A binder for this site on the NYN domain-containing protein of Helicobacter bilis has to cover hydrophobic side chains while satisfying the charged groups beside them. The surface is mostly helical, with methionine, leucine and tyrosine lying among glutamates, an arginine and a lysine. All structures and binding outcomes described here were computed, and none was measured experimentally.

Target sequence: MAVKRPRVAIVFDSENNAAQTRQRITTSMERVLRHGNVVLKAAFGFASKRLQQTYREYGITNYSRNGRIDTQKNIADMRICKYAKEHYREFDCLVIVSDDNDFTPLLTFLKEKGKRVVVYGTQKVGRMLLCESNEYYELRKVCQ

Starting nanobody (VHH): EVQLVESGGGLVQAGGSLRLSCVASGIITDGNALAWYRQPPGNERDWVATIFQRSTNYADSVKGRFTVSRDNAKNTLYLQMNSLEPEDTATYYCWDFRRQIWGQGTLVTVSS

Here is the predicted structure of the unmutated complex.
Amino acid sequence: MAVKRPRVAIVFDSENNAAQTRQRITTSMERVLRHGNVVLKAAFGFASKRLQQTYREYGITNYSRNGRIDTQKNIADMRICKYAKEHYREFDCLVIVSDDNDFTPLLTFLKEKGKRVVVYGTQKVGRMLLCESNEYYELRKVCQ
Amino acid sequence: EVQLVESGGGLVQAGGSLRLSCVASGIITDGNALAWYRQPPGNERDWVATIFQRSTNYADSVKGRFTVSRDNAKNTLYLQMNSLEPEDTATYYCWDFRRQIWGQGTLVTVSS
């Protein structure tokens, strides 16, 4: 009987600085493989056409939108939380690409369901989010 | 220094097939996202297909006609192109997302 590698979901908060460049998406997709087999890849929030093209190239399911006029705050946060709560039985580990403390309750919920939670963020990562995560990676800026 | 070298381009009639190869001078693995792009004459380089782990993704214009694959033992990325059309005429490039390098390209000309 083969030992099964962990199943990993990665979600991108397209409205957050941590997920707003092609380089940060590329780095995230390379690093996520350290956690296991990637079974879910999804992006949420407002994103430029260029960012949406990068999602397509990686097969990241694109729930993001360009030019959205909806003024409600944290729509990406709500959709990410809904997505994770609908799919948590399909993964053992969630990687979230965002600095936003507003995801802290989601991490708590997933840990209560026995899931490993990982944050890919920047130097601006929220302290509560960082402290609740099982693991954190800093996505570095492209050098000039 | 890792280099990518494309081959397999040439002249083909519409409806025909070609298989392109891209050989890397370094090791590639399933975690290495690799892609094909193409540059039609006088136009910008357009994405064609990506392979990452067991997942393949295609531009709408080639879906169902082109198949990307890799042989990690040979450090080679392939593009099988079927049902070729004149609009598929372009220089085809491979791209390594990890190393951020391009190959030199291979020309495909599809005649009607």

In the starting model, the binder's CDR2 residues F52 and Q53 lay against target L33, and A33 in CDR1 and F97 in CDR3 met target Y58. Binder Y37, W47 and T50 gathered around target E57, while binder R98 formed a salt bridge with target E30. Each trial modified the running best, initially this design. Below, residues belong to the binder unless labelled as the target's.

## Trial 1: F52S/S55N

F52S/S55N in CDR2 gave a large predicted loss. F52 had rested on target M29 and L33, and S55 had grazed target K41, but the variant could not be placed reliably. Replacing a hydrophobic ring with a small polar group may have been costly, although the changes were not separated.

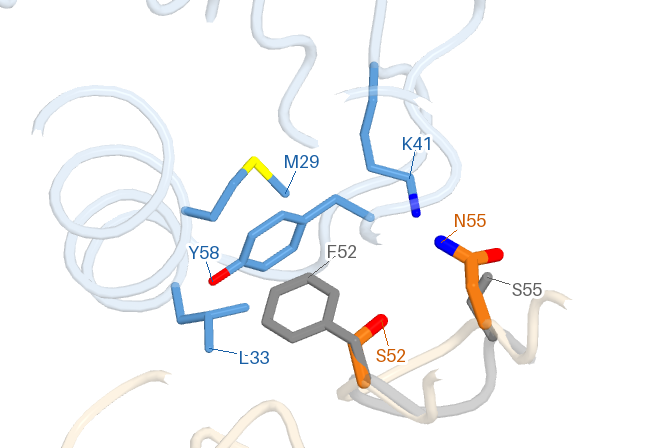
F52S/S55N laid onto the earlier pose near target M29, L33, K41 and Y58, with old side chains gray, new ones orange and target residues blue. In every panel, a dashed line is a polar contact in that particular model; a bond that most other predictions lack is treated as absent in the text.

## Trial 2: Q53G

The Q53G variant was predicted to bind better and became the running best. Glycine gave up the glutamine's contact with target L33, but F52 now reached target Y58 and F97 reached target R22. Removing a long CDR2 side chain perhaps let the binder settle more favorably.

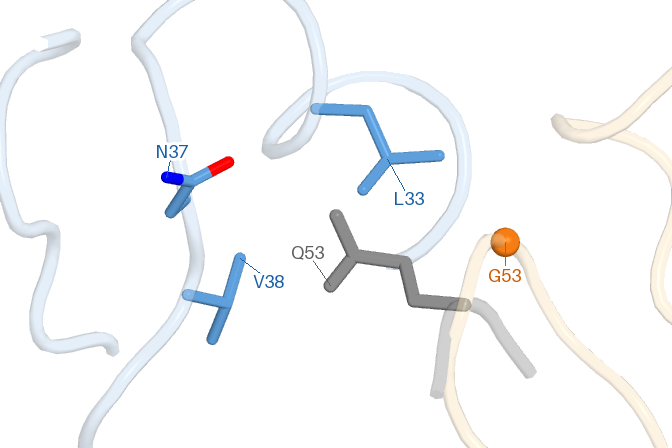
Q53G beside target L33, N37 and V38.

## Trial 3: N32I/R98G

With N32I/R98G, the modelled interaction got weaker. Position 32 in CDR1 only brushed target E30 either way. The R98 salt bridge to that glutamate gave way to a backbone hydrogen bond, and D96 now lay near the same negative charge, suggesting that attraction had been traded for repulsion.

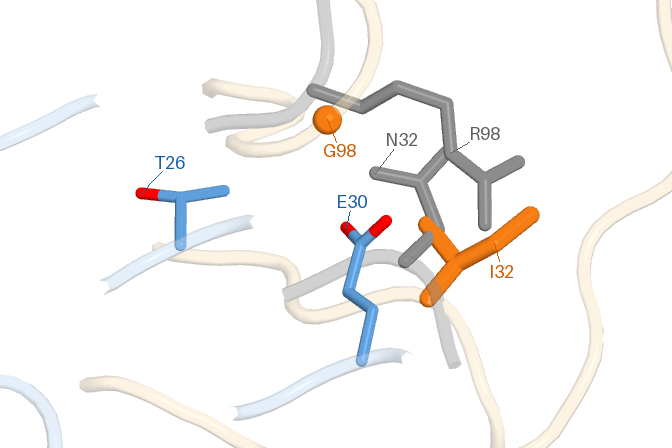
N32I/R98G with target T26 and E30.

## Trial 4: F52I/G53A

F52I/G53A produced a predicted gain and was carried forward. I52 kept target M29 and L33 and exchanged target Y58 for E30, while the A53 methyl group met target L33. A33 gained packing and a backbone hydrogen bond with target E30, and N57 bonded to the backbone of target Y58. Together, the aliphatic side chains appeared to fit this helix more closely.

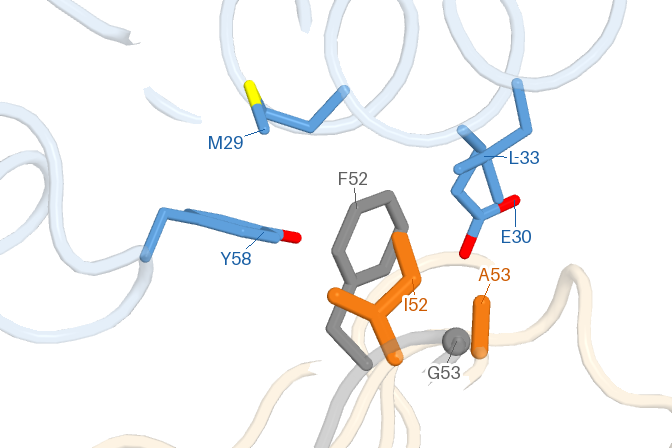
F52I/G53A against target M29, E30, L33 and Y58.

## Trial 5: N57F/F97V

N57F/F97V was predicted to bind far worse. N57 in CDR2 had hydrogen-bonded to the backbone of target Y58, which a phenyl ring cannot do, and F97 had covered target T26, E57 and Y58. No dependable binding geometry emerged to show which change mattered.

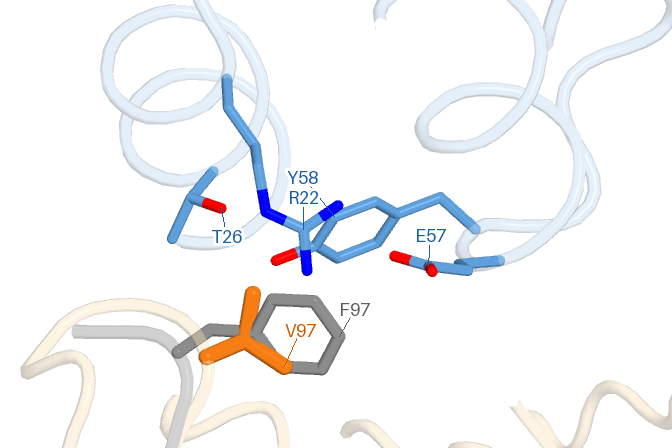
F97V superimposed on the earlier pose, with target R22, T26, E57 and Y58.

## Trial 6: S55Y/N57L

The CDR2 pair S55Y/N57L made the modelled interaction much weaker. In the running best, S55 hydrogen-bonded to target K41 and N57 to the target backbone. The variant's position was uncertain, but bulkier, less polar side chains may have suited this polar edge poorly.

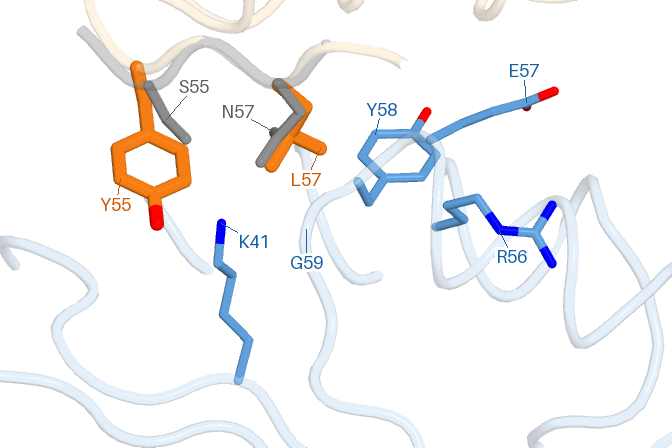
S55Y/N57L laid onto the earlier pose near target K41, Y58 and G59.

## Trial 7: G31H/T50K

A large predicted loss followed G31H/T50K. G31 in CDR1 had only skimmed target E30 and L33, whereas T50 in CDR2 had sat against target E57 and hydrogen-bonded to its backbone. The variant found no convincing placement. A long lysine may not have fitted there, despite the nearby negative charge.

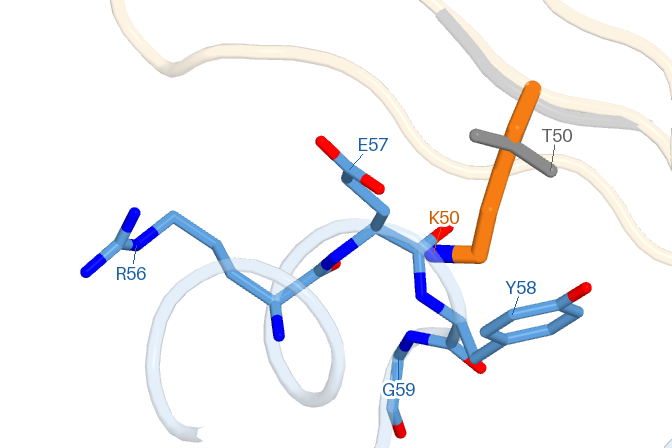
T50K overlaid on the earlier pose, with target R56, E57, Y58 and G59.

## Trial 8: Q100E

Q100E left predicted binding essentially unchanged and was not kept. Neither side chain at this CDR3 position held a persistent contact with the target, which probably explains why the added charge mattered little.

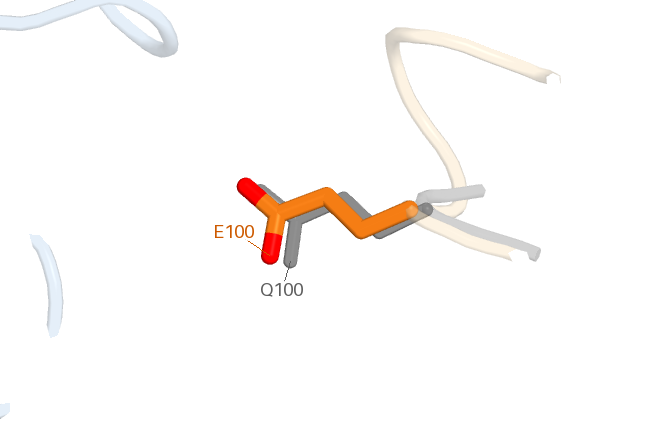
Q100E, with no target residue close enough to draw.

## Trial 9: T50V/F97L

With T50V/F97L, the nanobody was predicted to bind far worse. Both original residues had touched target E57, and the new contacts could not be assigned reliably. Valine resembles threonine in shape but lacks its hydroxyl, so losing the bond to the target backbone was a plausible cause, though F97L could have contributed.

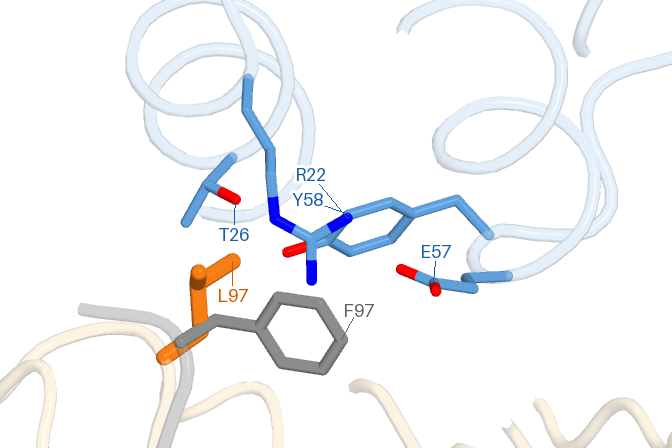
F97L laid onto the earlier pose near target R22, T26, E57 and Y58.

## Trial 10: N32K/A33L

N32K/A33L in CDR1 brought a predicted loss. K32 stayed marginal to target E30, and the leucine retained alanine's contacts with target E30 and Y58. Elsewhere, Y37 lost its hydrogen bond to target R22, N57 lost its bond to target Y58, and F97 left target T26. The added bulk may have shifted the binder.

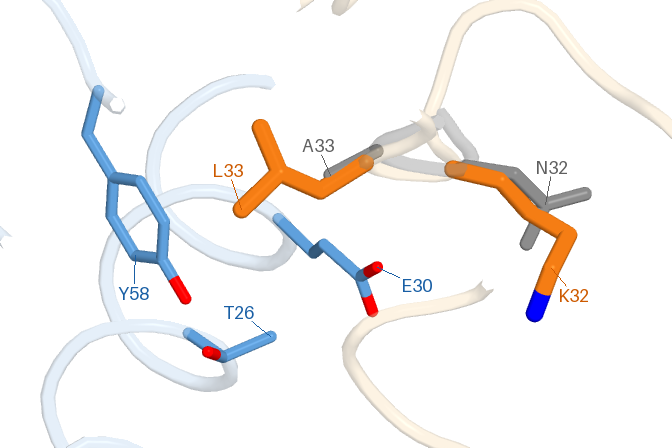
N32K/A33L with target T26, E30 and Y58.

## Trial 11: D30E/S55Q

The modelled interaction held steady with D30E/S55Q, and the running best stood. Binder position 30 in CDR1 lost a glancing contact with target L33. Q55 preserved the hydrogen bond to target K41 and also bonded to the backbone of target V38, without evident net benefit.

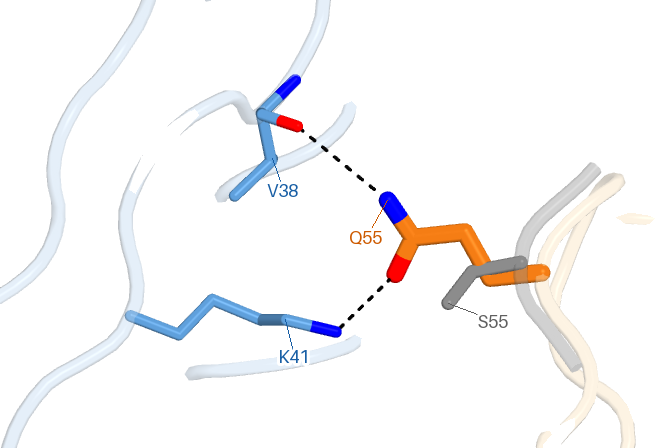
S55Q beside target V38 and K41.

## Trial 12: G31D

G31D made no appreciable difference to predicted binding and was set aside. Like glycine, aspartate only grazed target E30 and L33, consistent with a tolerant position at the rim of the interface.

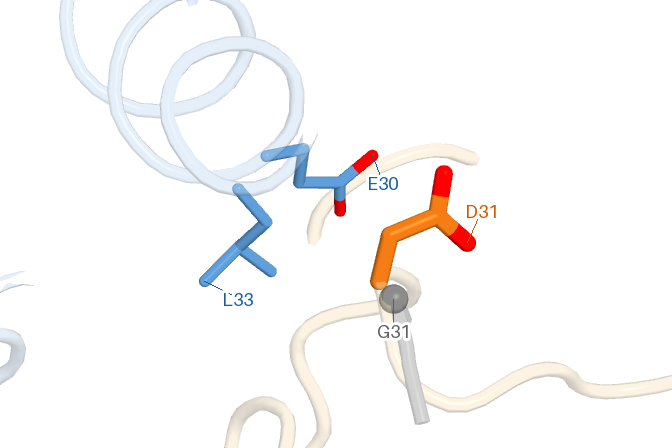
G31D near target E30 and L33.

## Trial 13: G31T/I52Y

G31T/I52Y was predicted to bind about as well as the running best and was not adopted. T31 leaned on target L33, while Y52 hydrogen-bonded to the backbone of target M29 and touched target M29, L33 and Y58. However, A33 lost its hold on target E30 and S55 its bond to target K41, so the differences may have cancelled.

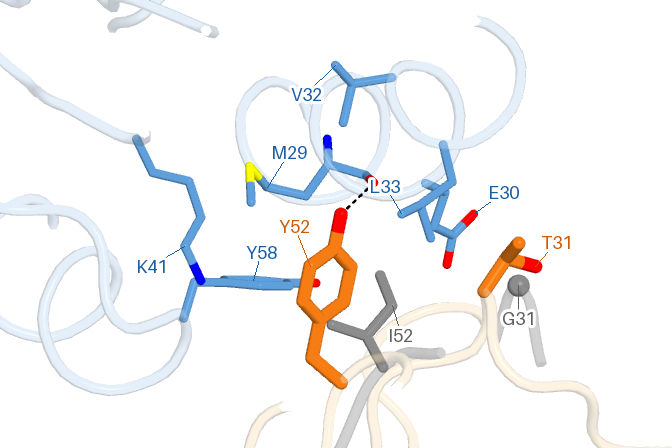
G31T/I52Y among target M29, E30, L33, K41 and Y58.

## Trial 14: T50V/N57H

T50V/N57H greatly weakened the modelled interaction. T50 and N57 had hydrogen-bonded to the backbone of target E57 and Y58, respectively, and the variant had no well-defined bound position. This again suggested a role for the threonine hydroxyl, without isolating it.

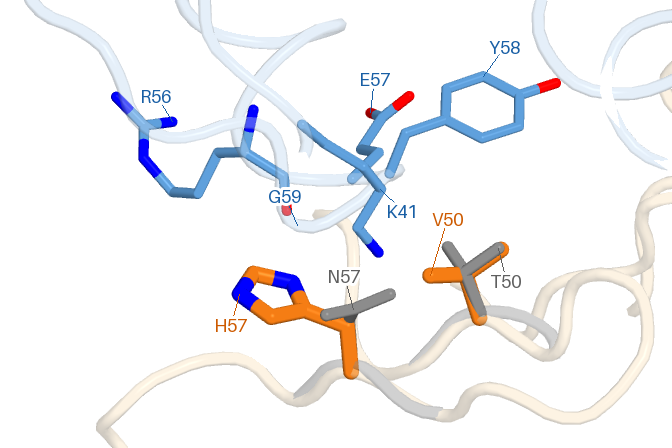
T50V/N57H superimposed on the earlier pose, with target R56, E57, Y58 and G59.

## Trial 15: N32Y/S55A

For N32Y/S55A, the predicted loss was large. Y32 remained at the fringe of target E30, and A55 could not hydrogen-bond to target K41. That bond had also disappeared in trial 13 without a net penalty, so the contacts did not explain the size of this loss.

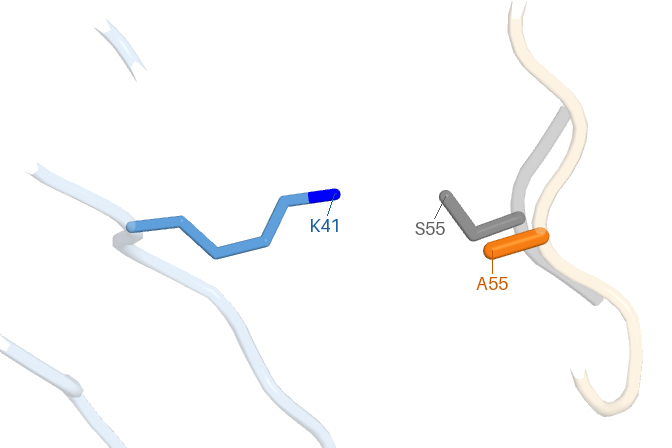
S55A beside target K41.

## Trial 16: D30T/R98L

The D30T/R98L variant was predicted to bind far worse. T30, like the aspartate, scarcely met target L33. L98 lay against target T26 and E30 without a salt bridge, and F97 moved from target T26 to R22. As in trial 3, removing the positive partner of target E30 was the likeliest cause.

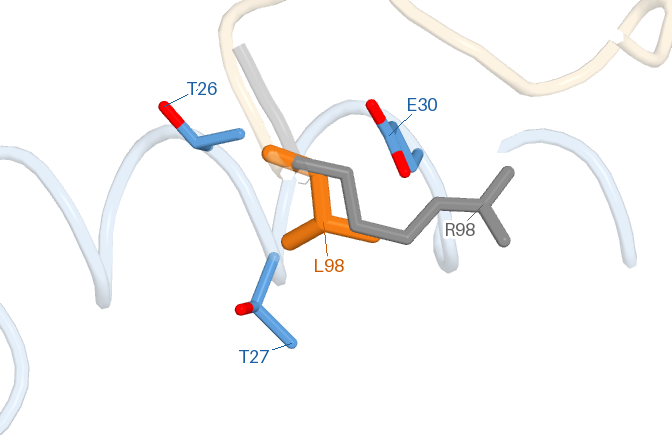
R98L with target T26, T27 and E30.

## Trial 17: G31I/A53G

G31I/A53G led to a large predicted loss. I31 settled on target L33, but position 53 nearly lost that contact, and N57 no longer bonded to the backbone of target Y58. The alanine may have helped to seat CDR2, although a disturbance from isoleucine was also possible.

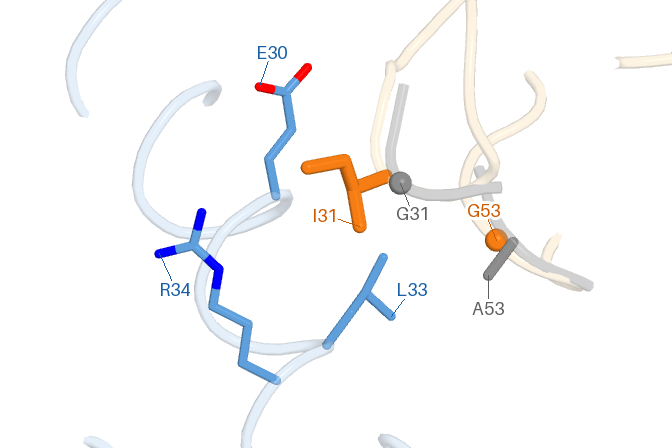
G31I/A53G near target E30, L33 and R34.

## Trial 18: G31D/F97G

With G31D/F97G, the modelled interaction got stronger, and both changes were kept. D31 rested on target L33. G97 gave up the ring's packing against target T26, E57 and Y58, and only brushed target T26 and E30. W95 now reached target R22, T50 shifted its packing from target E57 to Y58, and N57 met target E57, although the S55 and N57 hydrogen bonds were lost. Since G31D alone had been neutral, removing the ring probably drove the gain, perhaps by letting its neighbors repack.

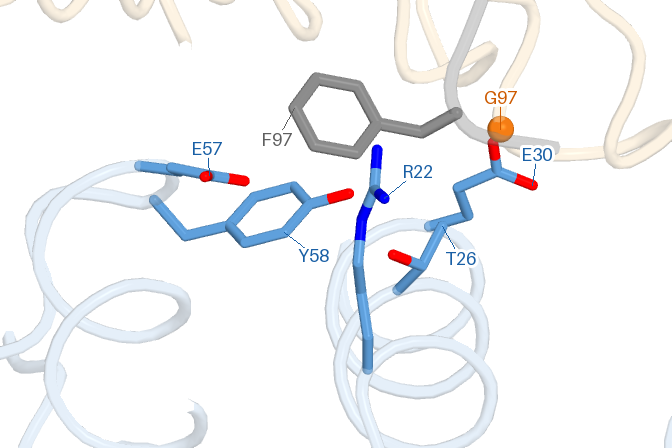
F97G with target R22, T26, E30, E57 and Y58.

## The resulting design

The trial 18 design was the best overall and was predicted to bind far better than the start, from which it differed by G31D/F52I/Q53A/F97G.

Final sequence: EVQLVESGGGLVQAGGSLRLSCVASGIITDDNALAWYRQPPGNERDWVATIIARSTNYADSVKGRFTVSRDNAKNTLYLQMNSLEPEDTATYYCWDGRRQIWGQGTLVTVSS

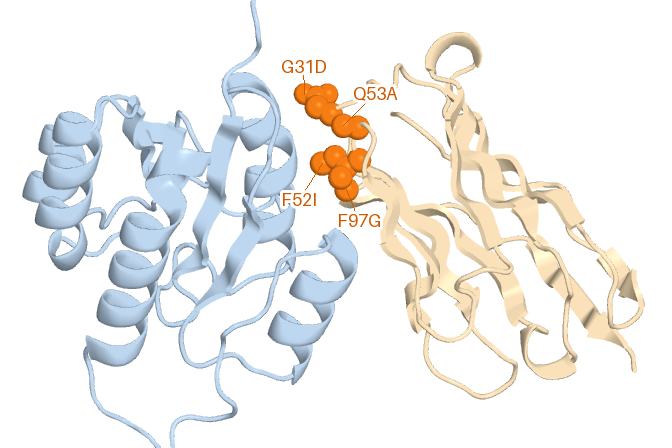
The final complex, with the target pale blue, the binder pale orange and side chains that differ from the start as orange spheres.

The predictions favored hydrophobic cover for target M29 and L33, best supplied by I52 with a small A53, although tyrosine at 52 was tolerated alongside G31T. They also favored polar partners next to that patch: R98 for the charge of target E30, and T50 for the backbone of target E57. Framework Y37, which hydrogen-bonded to target R22 and E57, and the packing residues W47 and W95 also carried the interface but were never varied. Q100 ended up against target Q23 and V142.

Small residues were preferred in places, with alanine at 33 and glycine at 97, whereas position 31 accepted aspartate or threonine. The predictions argued against removing the charge at 98 or the hydroxyl at 50, shrinking 52 to serine, and placing hydrophobic side chains at 55 or 57. Each of these cautions rests on paired changes and remains an inference.